User: The target is a high-potential iron-sulfur protein from Verrucomicrobiota.

Target sequence: MNNRRQFLSRLVAGVPATMAGLAIAQTPPPPPVVKLEESDPVAMALGYKTDTTKVDSTKYPQHKPDQICADCALLTGAVKDGYAPCSAFGNKLVTEKGWCSVYVKRPEPAK

Starting minibinder: QDRSRSRWYRLTIVIWRNKDDPNSFDYNAVVIRRDGRRETFTVDVRRKSRNTFEATVERRGRRMRFTFNFDPDKGEPQAFTIHFRFPPQ

Predicted structure:
């Protein structure tokens, strides 16, 4: 679930009326798609690592080495070029082999 | 038979002080069912007092509220996880 307040704050506070080109169809502009950095404060708060084998299992005892973002139920898009958007991070791109503390395996499709 | 009955969910909130306005806050919130099935919830977080916040989850006209403490003066983001059954009985 995206942070609606975060989205509006970024558009209002951080966007000078960027008039490069006439973007009439996008008012306000869509948020940019960016790669999540491990140093991102939200990433740090959720223990995100770009490589699941680097997770501190003492801090995150629920972690298993076979858990990766690629099979996490929180992805909002398919893996492309080793990255996928994740709802836990406002659709910022996580690595397919990464992990965070809210990982949950995607369930089998219902029959 | 109990398909409309309550299920277990996990709410995770990451909350931090807004850097452009230290009197406000930002957050991300995610709800997921225990078995990993995604269902759409509306989640709102509002400040009740200086360090007390309330998260409201809502789906299909039913809502639940949870209170938690966050000290925005510390500055670093904090994560809160709440396990709950929904809809409430």
């Amino acid at each position: 679930m995206n942070n609606r307040r975060q989205f509006l704050s970024r558009l209002v506070a951080g966007v000078p009326a960027t008039m490069a080109g006439l973007a009439i169809a996008q008012t306000p502009p869509p948020p940019p798609v960016v790669k999540l950095e491990e140093s991102d404060p939200v990433a740090m708060a959720l223990g995100y690592k770009t490589d699941t084998t680097k997770v501190d299992s003492t801090k995150y005892p629920q972690h298993k080495p076979d858990q990766i973002c690629a099979d996490c139920a929180l992805l909002t898009g398919a893996v492309k070029d080793g990255y996928a958007p994740c709802s836990a991070f406002g659709n910022k791109l996580v690595t397919e082999k990464g992990w965070c503390s809210v990982y949950v395996k995607r369930p089998e499709p219902a029959k | 038979q109990d398909r409309s009955r309550s299920r277990w969910y996990r709410l995770t909130i990451v909350i931090w002080r807004n850097k452009d306005d230290p009197n406000s806050f930002d957050y991300n919130a995610v709800v997921i069912r225990r078995d990993g099935r995604r269902e759409t919830f509306t989640v709102d977080v509002r400040r009740k007092s200086r360090n007390t916040f309330e998260a409201t989850v809502e789906r299909r006209g039913r809502r639940m509220r949870f209170t938690f403490n966050f000290d925005p003066d510390k500055g670093e983001p904090q994560a809160f996880t709440i396990h709950f059954r929904f809809p409430p009985q």

Advisor: Every structure and binding outcome here is a prediction, with nothing measured.

User: The first step changes the binder with T40D and A79R. Loop residue T40 has no lasting target contact, and A79, on strand 6, grazes target A45 and L46. What happens?

Advisor: The modelled interaction is essentially unchanged, so the starting design remains the incumbent. R79 lies against target L46 and hydrogen-bonds to S101, while D40 makes no lasting contact. The new contacts bring no net gain in this pairing.

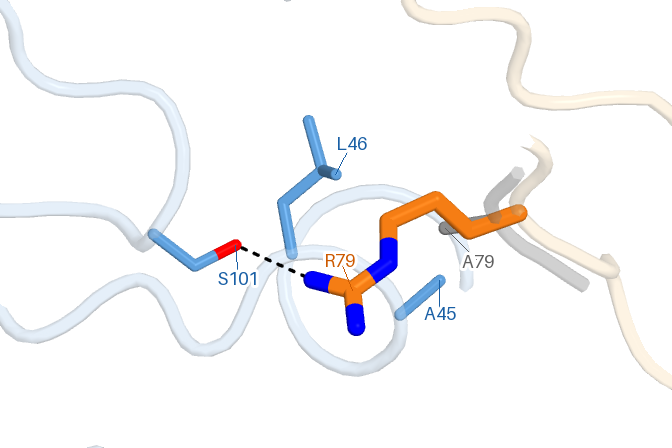
A79R near target A45, L46 and S101, with the old side chain gray, the new one orange and target residues blue. In every panel, a dashed line is a polar contact in that particular model; the discussion ignores those that don't recur across predictions.

User: What about T12I? T12, on strand 1, rests against target V102.

Advisor: This is expected to be a much weaker binder and is dropped. I12 touches target L74 and V102, but the binder shifts: its R10 trades V102, including a backbone hydrogen bond, for V104, and its V30 leaves A88. Those losses may outweigh the added hydrophobic contact.

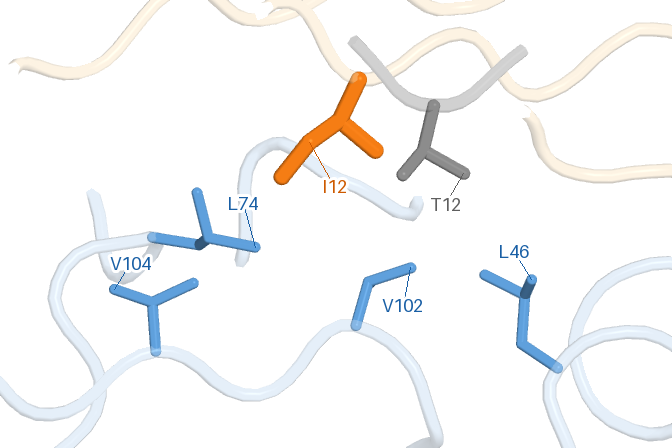
T12I with target L46, L74, V102 and V104.

User: And N28S with R34G? N28, on strand 2, brushes target V42, A88, F89 and G90, and loop residue R34 brushes V104.

Advisor: The modelled interaction gets far weaker. S28 meets target V42, G34 has no lasting contact, and binder V30 loses L74 as the pose moves. Shorter side chains or a looser loop could be responsible.

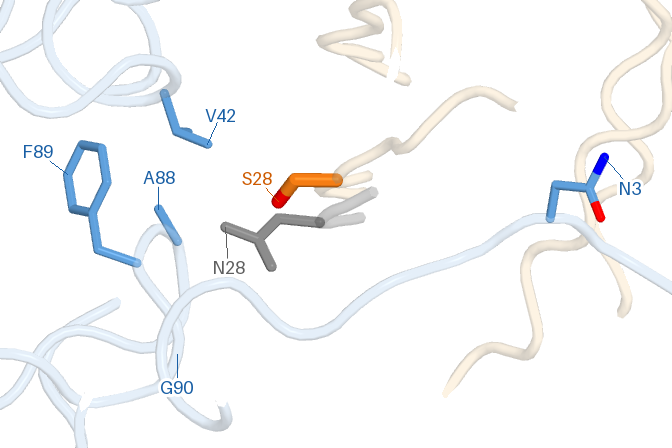
N28S with target V42, A88, F89 and G90.

User: Next are R38P and T42D. Loop residue R38 hydrogen-bonds to the backbone of target L75, while T42, on strand 3, makes no stable contact.

Advisor: A much weaker binder is expected, with no reliable placement on the target. Proline cannot donate that hydrogen bond, which may matter, though T42D could contribute.

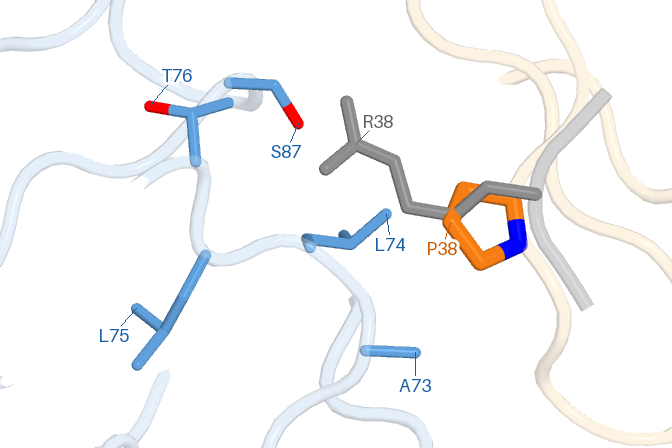
R38P overlaid on the earlier pose, beside target A73 to T76.

User: Suppose R38K replaces that same L75-bonded arginine, and A79V replaces the alanine grazing target A45 and L46?

Advisor: The modelled interaction weakens sharply. In a shifted pose, V79 sits against target A45 and L46, but K38 only skims A73 to T76. Keeping the positive charge does not keep the backbone bond, a plausible cost, although the changes are not separated.

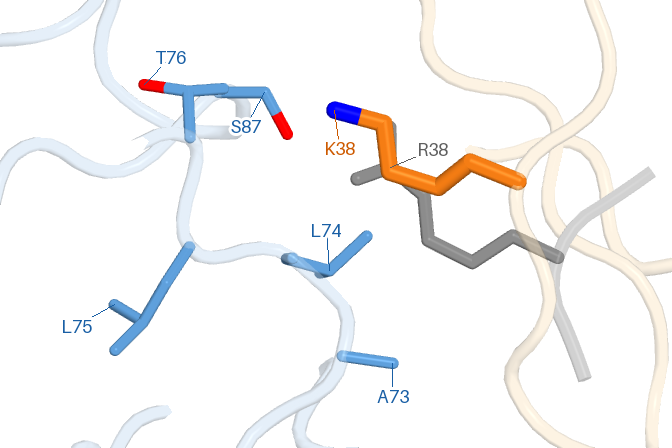
R38K beside target A73, L74, L75 and T76.

User: How about A29D with A79R? A29, on strand 2, has no lasting contact, and A79 still grazes target A45 and L46.

Advisor: The modelled interaction gets stronger, and this becomes the incumbent. R79 again lies along target L46 and bonds to S101, while D29 makes no firm contact. Binder N28 gains target V42, and R38 now bonds to the backbone of A73. Since A79R gave no gain alongside T40D, its partner change seems to matter, but neither change earns sole credit.

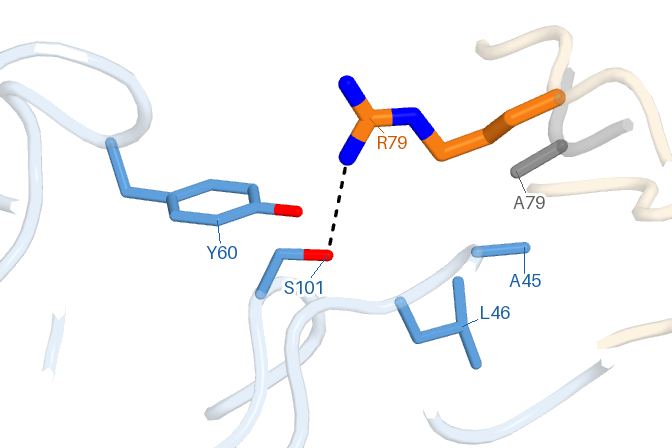
A79R with target A45, L46, Y60 and S101.

User: Then P77L and R79W? Loop residue P77 touches target P41, and R79 holds L46 and S101.

Advisor: This is expected to be a far weaker binder, and its position is uncertain. Tryptophan may be unable to reproduce arginine's reach to target S101, and losing proline may loosen the loop.

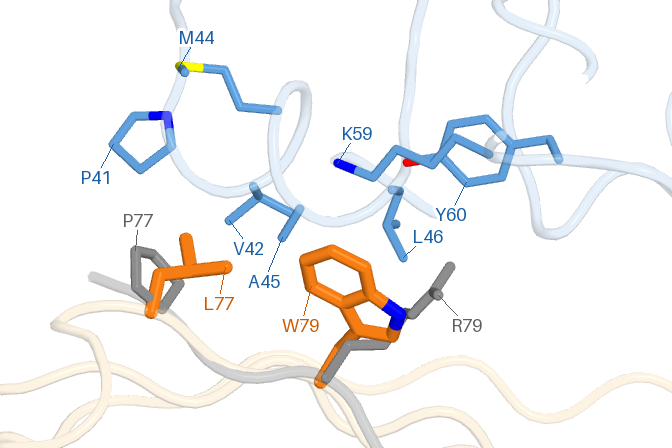
R79W and P77L overlaid on the earlier pose, near target P41, A45 and L46.

User: What if R79W, replacing that L46 and S101 contact, comes with V30L? V30, on strand 2, nestles against target L74, A88 and V102.

Advisor: Again the modelled interaction is much weaker, with no dependable pose. Tryptophan is the shared suspect, but leucine might also crowd the space that valine fills.

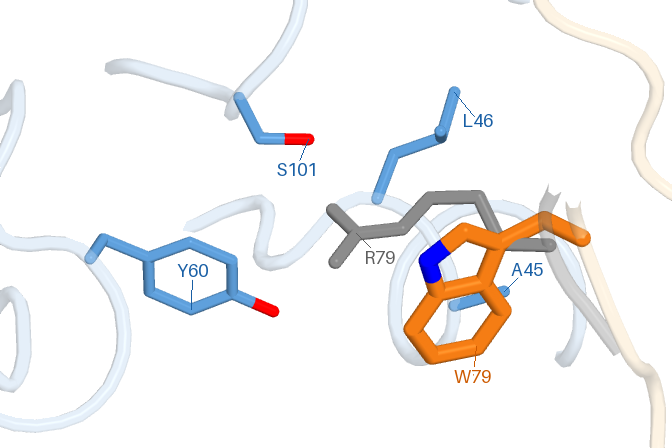
R79W overlaid on the earlier pose, near target A45, L46 and S101.

User: On strand 1, what do R10L and W16P do? R10 touches target V102 and bonds to its backbone, and W16 covers V42.

Advisor: They give a much weaker predicted binder that finds no clear placement. Leucine's side chain cannot hydrogen-bond, and proline both removes an aromatic surface and tends to disrupt strands. Either could be the cause.

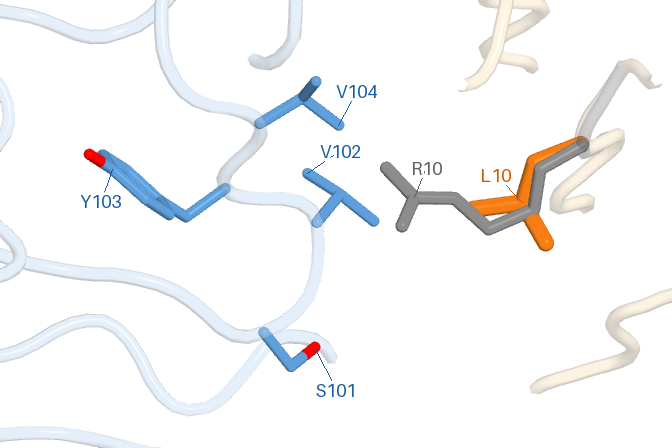
R10L overlaid on the earlier pose, beside target S101 to V104.

User: And D35Y alone? Loop residue D35 lightly touches target K105 and P107.

Advisor: The modelled interaction gets far weaker, leaving the pose unresolved. Such light contacts hardly explain this, though aspartate may help shape the binder's turn.

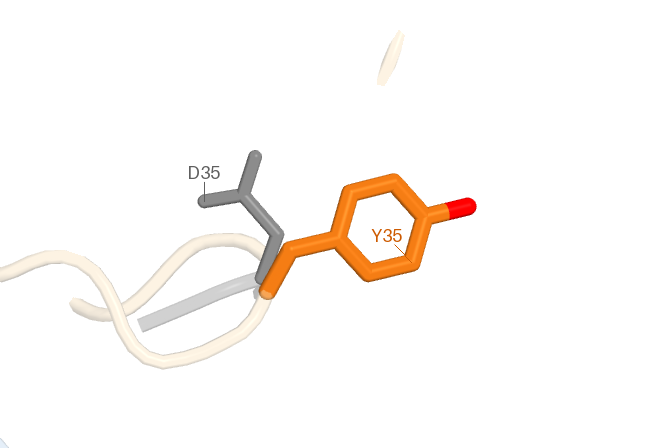
D35Y overlaid on the earlier pose, with no target residue close enough to draw.

User: What about D35E, at that same spot near target K105 and P107, with I32L? I32, on strand 2, leans on target L74 and V104.

Advisor: Expect a much weaker binder, without a trustworthy pose. Both changes preserve chemical character, so shape may matter: glutamate is longer than aspartate, and leucine branches differently from isoleucine.

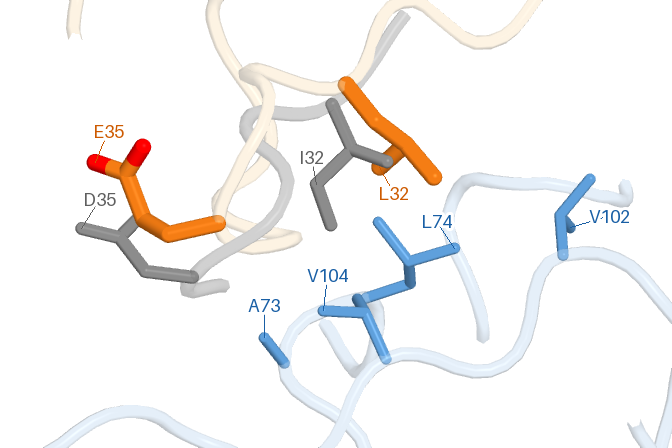
I32L and D35E with target A73, L74, V102 and V104.

User: Now V14H and R38Q. V14, on strand 1, contacts target A45 and L46, and R38 bonds to the backbone of A73.

Advisor: The modelled interaction is greatly weakened, and no placement is convincing. Histidine brings a polar ring to a hydrophobic patch, and glutamine may be too short for arginine's bond.

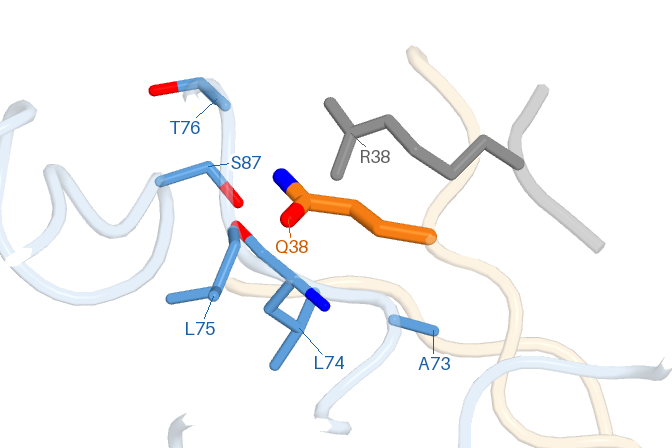
R38Q overlaid on the earlier pose, beside target A73 to T76.

User: How does R38I fare alone, replacing the arginine bonded to target A73?

Advisor: It is expected to be a far weaker binder. I38 touches target A73 without a hydrogen bond, the pose shifts, and binder R10 loses its packing against V102. This isolates position 38 and suggests that arginine's long reach to the backbone matters in this design.

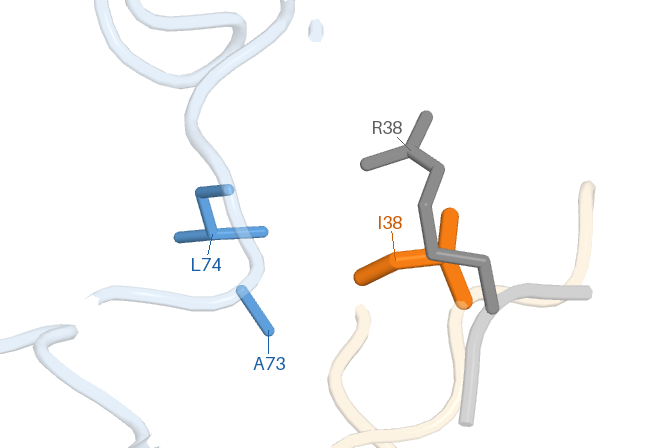
R38I near target A73 and L74, with the old binder overlaid on the new pose.

User: And G36L? This loop glycine skims target A73, V104, K105 and P107.

Advisor: The modelled interaction becomes much weaker, with no settled pose. Leucine may crowd the target or resist a backbone turn that glycine allows.

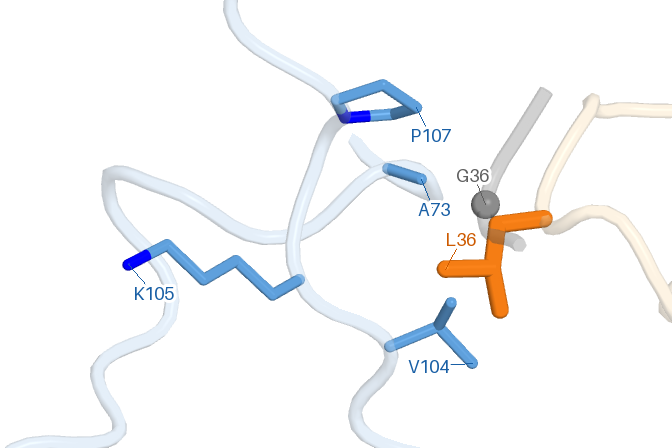
G36L with target A73, V104, K105 and P107.

User: What does T12I do on the present incumbent, where T12 rests against target V102?

Advisor: The modelled interaction gets much stronger, making this the new incumbent. I12 keeps target V102, and the binder shifts so that its W16 gains P41 and its I32 gains V102. Binder R10 loses its bond and packing with V102, and V30 loses L74. The same change hurt the starting design, so D29 and R79 probably let the extra hydrophobic bulk settle into a more favorable pose.

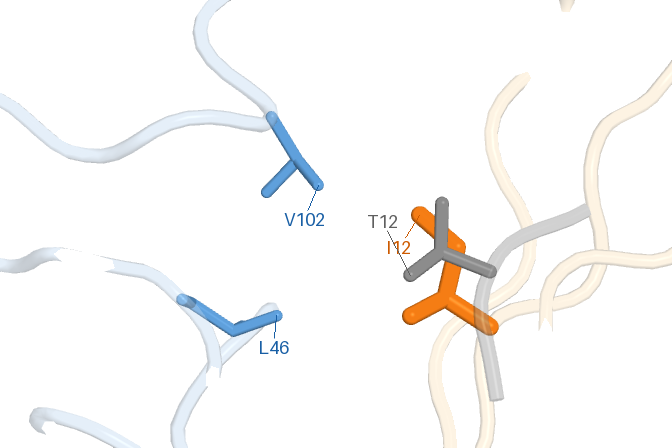
T12I with target L46 and V102.

User: Next, R10E and V30E? R10 now just brushes target V102, and V30 sits against A88.

Advisor: A far weaker binder is predicted, with its placement in doubt. Burying a charge against target A88 is probably costly, though reversing the charge at binder position 10 may also hurt.

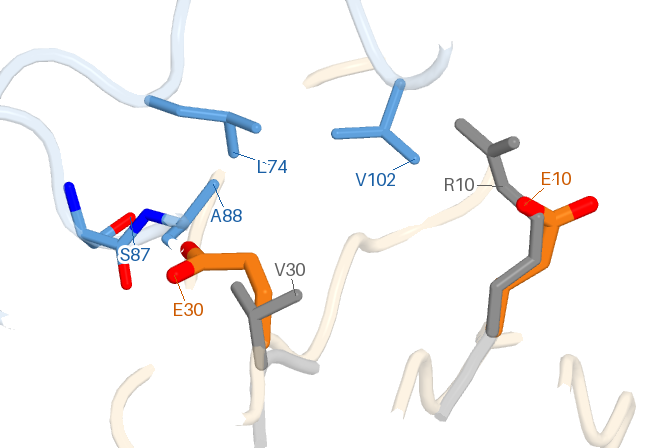
V30E and R10E overlaid on the earlier pose, near target L74, A88 and V102.

User: What about D29L? D29 only grazes target S87.

Advisor: The modelled interaction weakens greatly. The pose moves, and L29 has no lasting target contact. Aspartate is favored over leucine here, but the contacts do not show why.

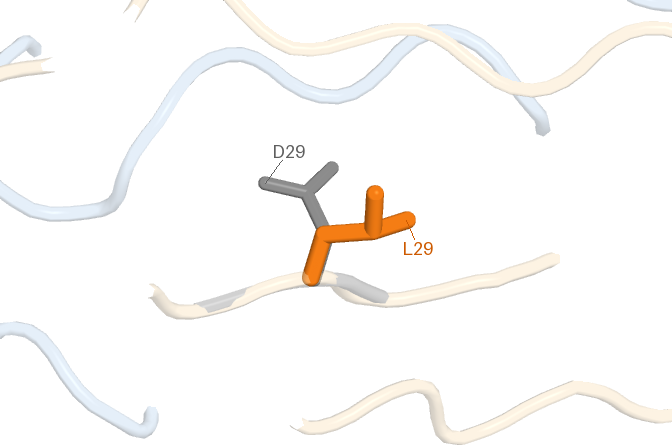
D29L with the old binder overlaid on the new pose and no target residue close enough to draw.

User: And R79A, replacing the arginine that lies on target L46 and bonds to S101?

Advisor: This is expected to be a much weaker binder, and no reliable pose emerges. The lone change shows that the incumbent depends on R79, probably because its long chain covers leucine while its tip reaches serine.

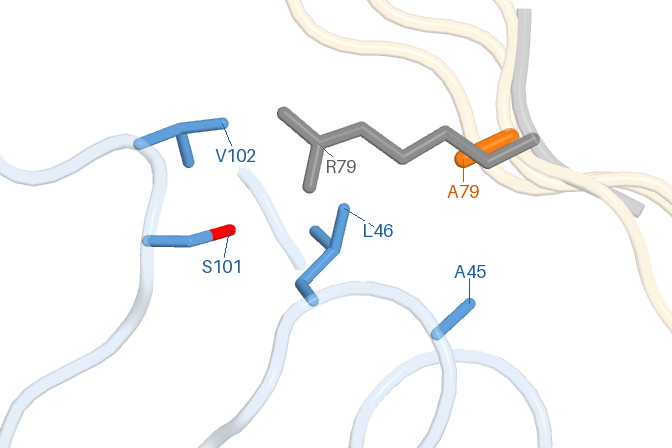
R79A overlaid on the earlier pose, near target A45, L46, S101 and V102.

User: Which design is best overall?

Advisor: The incumbent carrying T12I, A29D and A79R. It is expected to be a much stronger binder than the start, and its interface is confidently predicted.

Final sequence: QDRSRSRWYRLIIVIWRNKDDPNSFDYNDVVIRRDGRRETFTVDVRRKSRNTFEATVERRGRRMRFTFNFDPDKGEPQRFTIHFRFPPQ

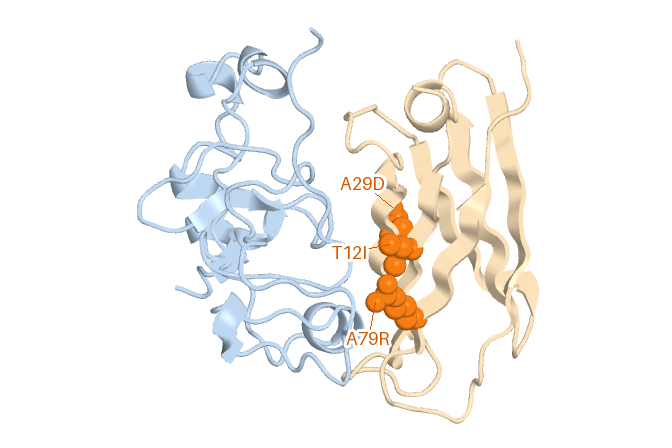
The whole final complex, with the target pale blue, the binder pale orange and the changed side chains as orange spheres.

User: What does this target want from a binder?

Advisor: The predictions favor closely fitting hydrophobic side chains with a few hydrogen bonds. Binder V14, W16 and P77 cover the target's helical patch of P41, V42, A45 and L46. Binder I12, V30 and I32 supply branched hydrophobic groups for the loop residues V102, A88 and L74, and binder R37 rests against P107. Binder R79 spans target L46 and S101, while N28 touches V42 and bonds to the backbone of A88.

They also favor aspartate at binder positions 29 and 35, glycine at 36 and arginine at 38, although none is among the final design's firm contacts. Isoleucine at 12 pays off only in the design already carrying D29 and R79.

The predictions argue against bulky replacements at 35 and 36, and against giving up R38 or R79. Less certainly, since these changes come in pairs, they disfavor polar or charged groups at 14 and 30, and proline in place of W16.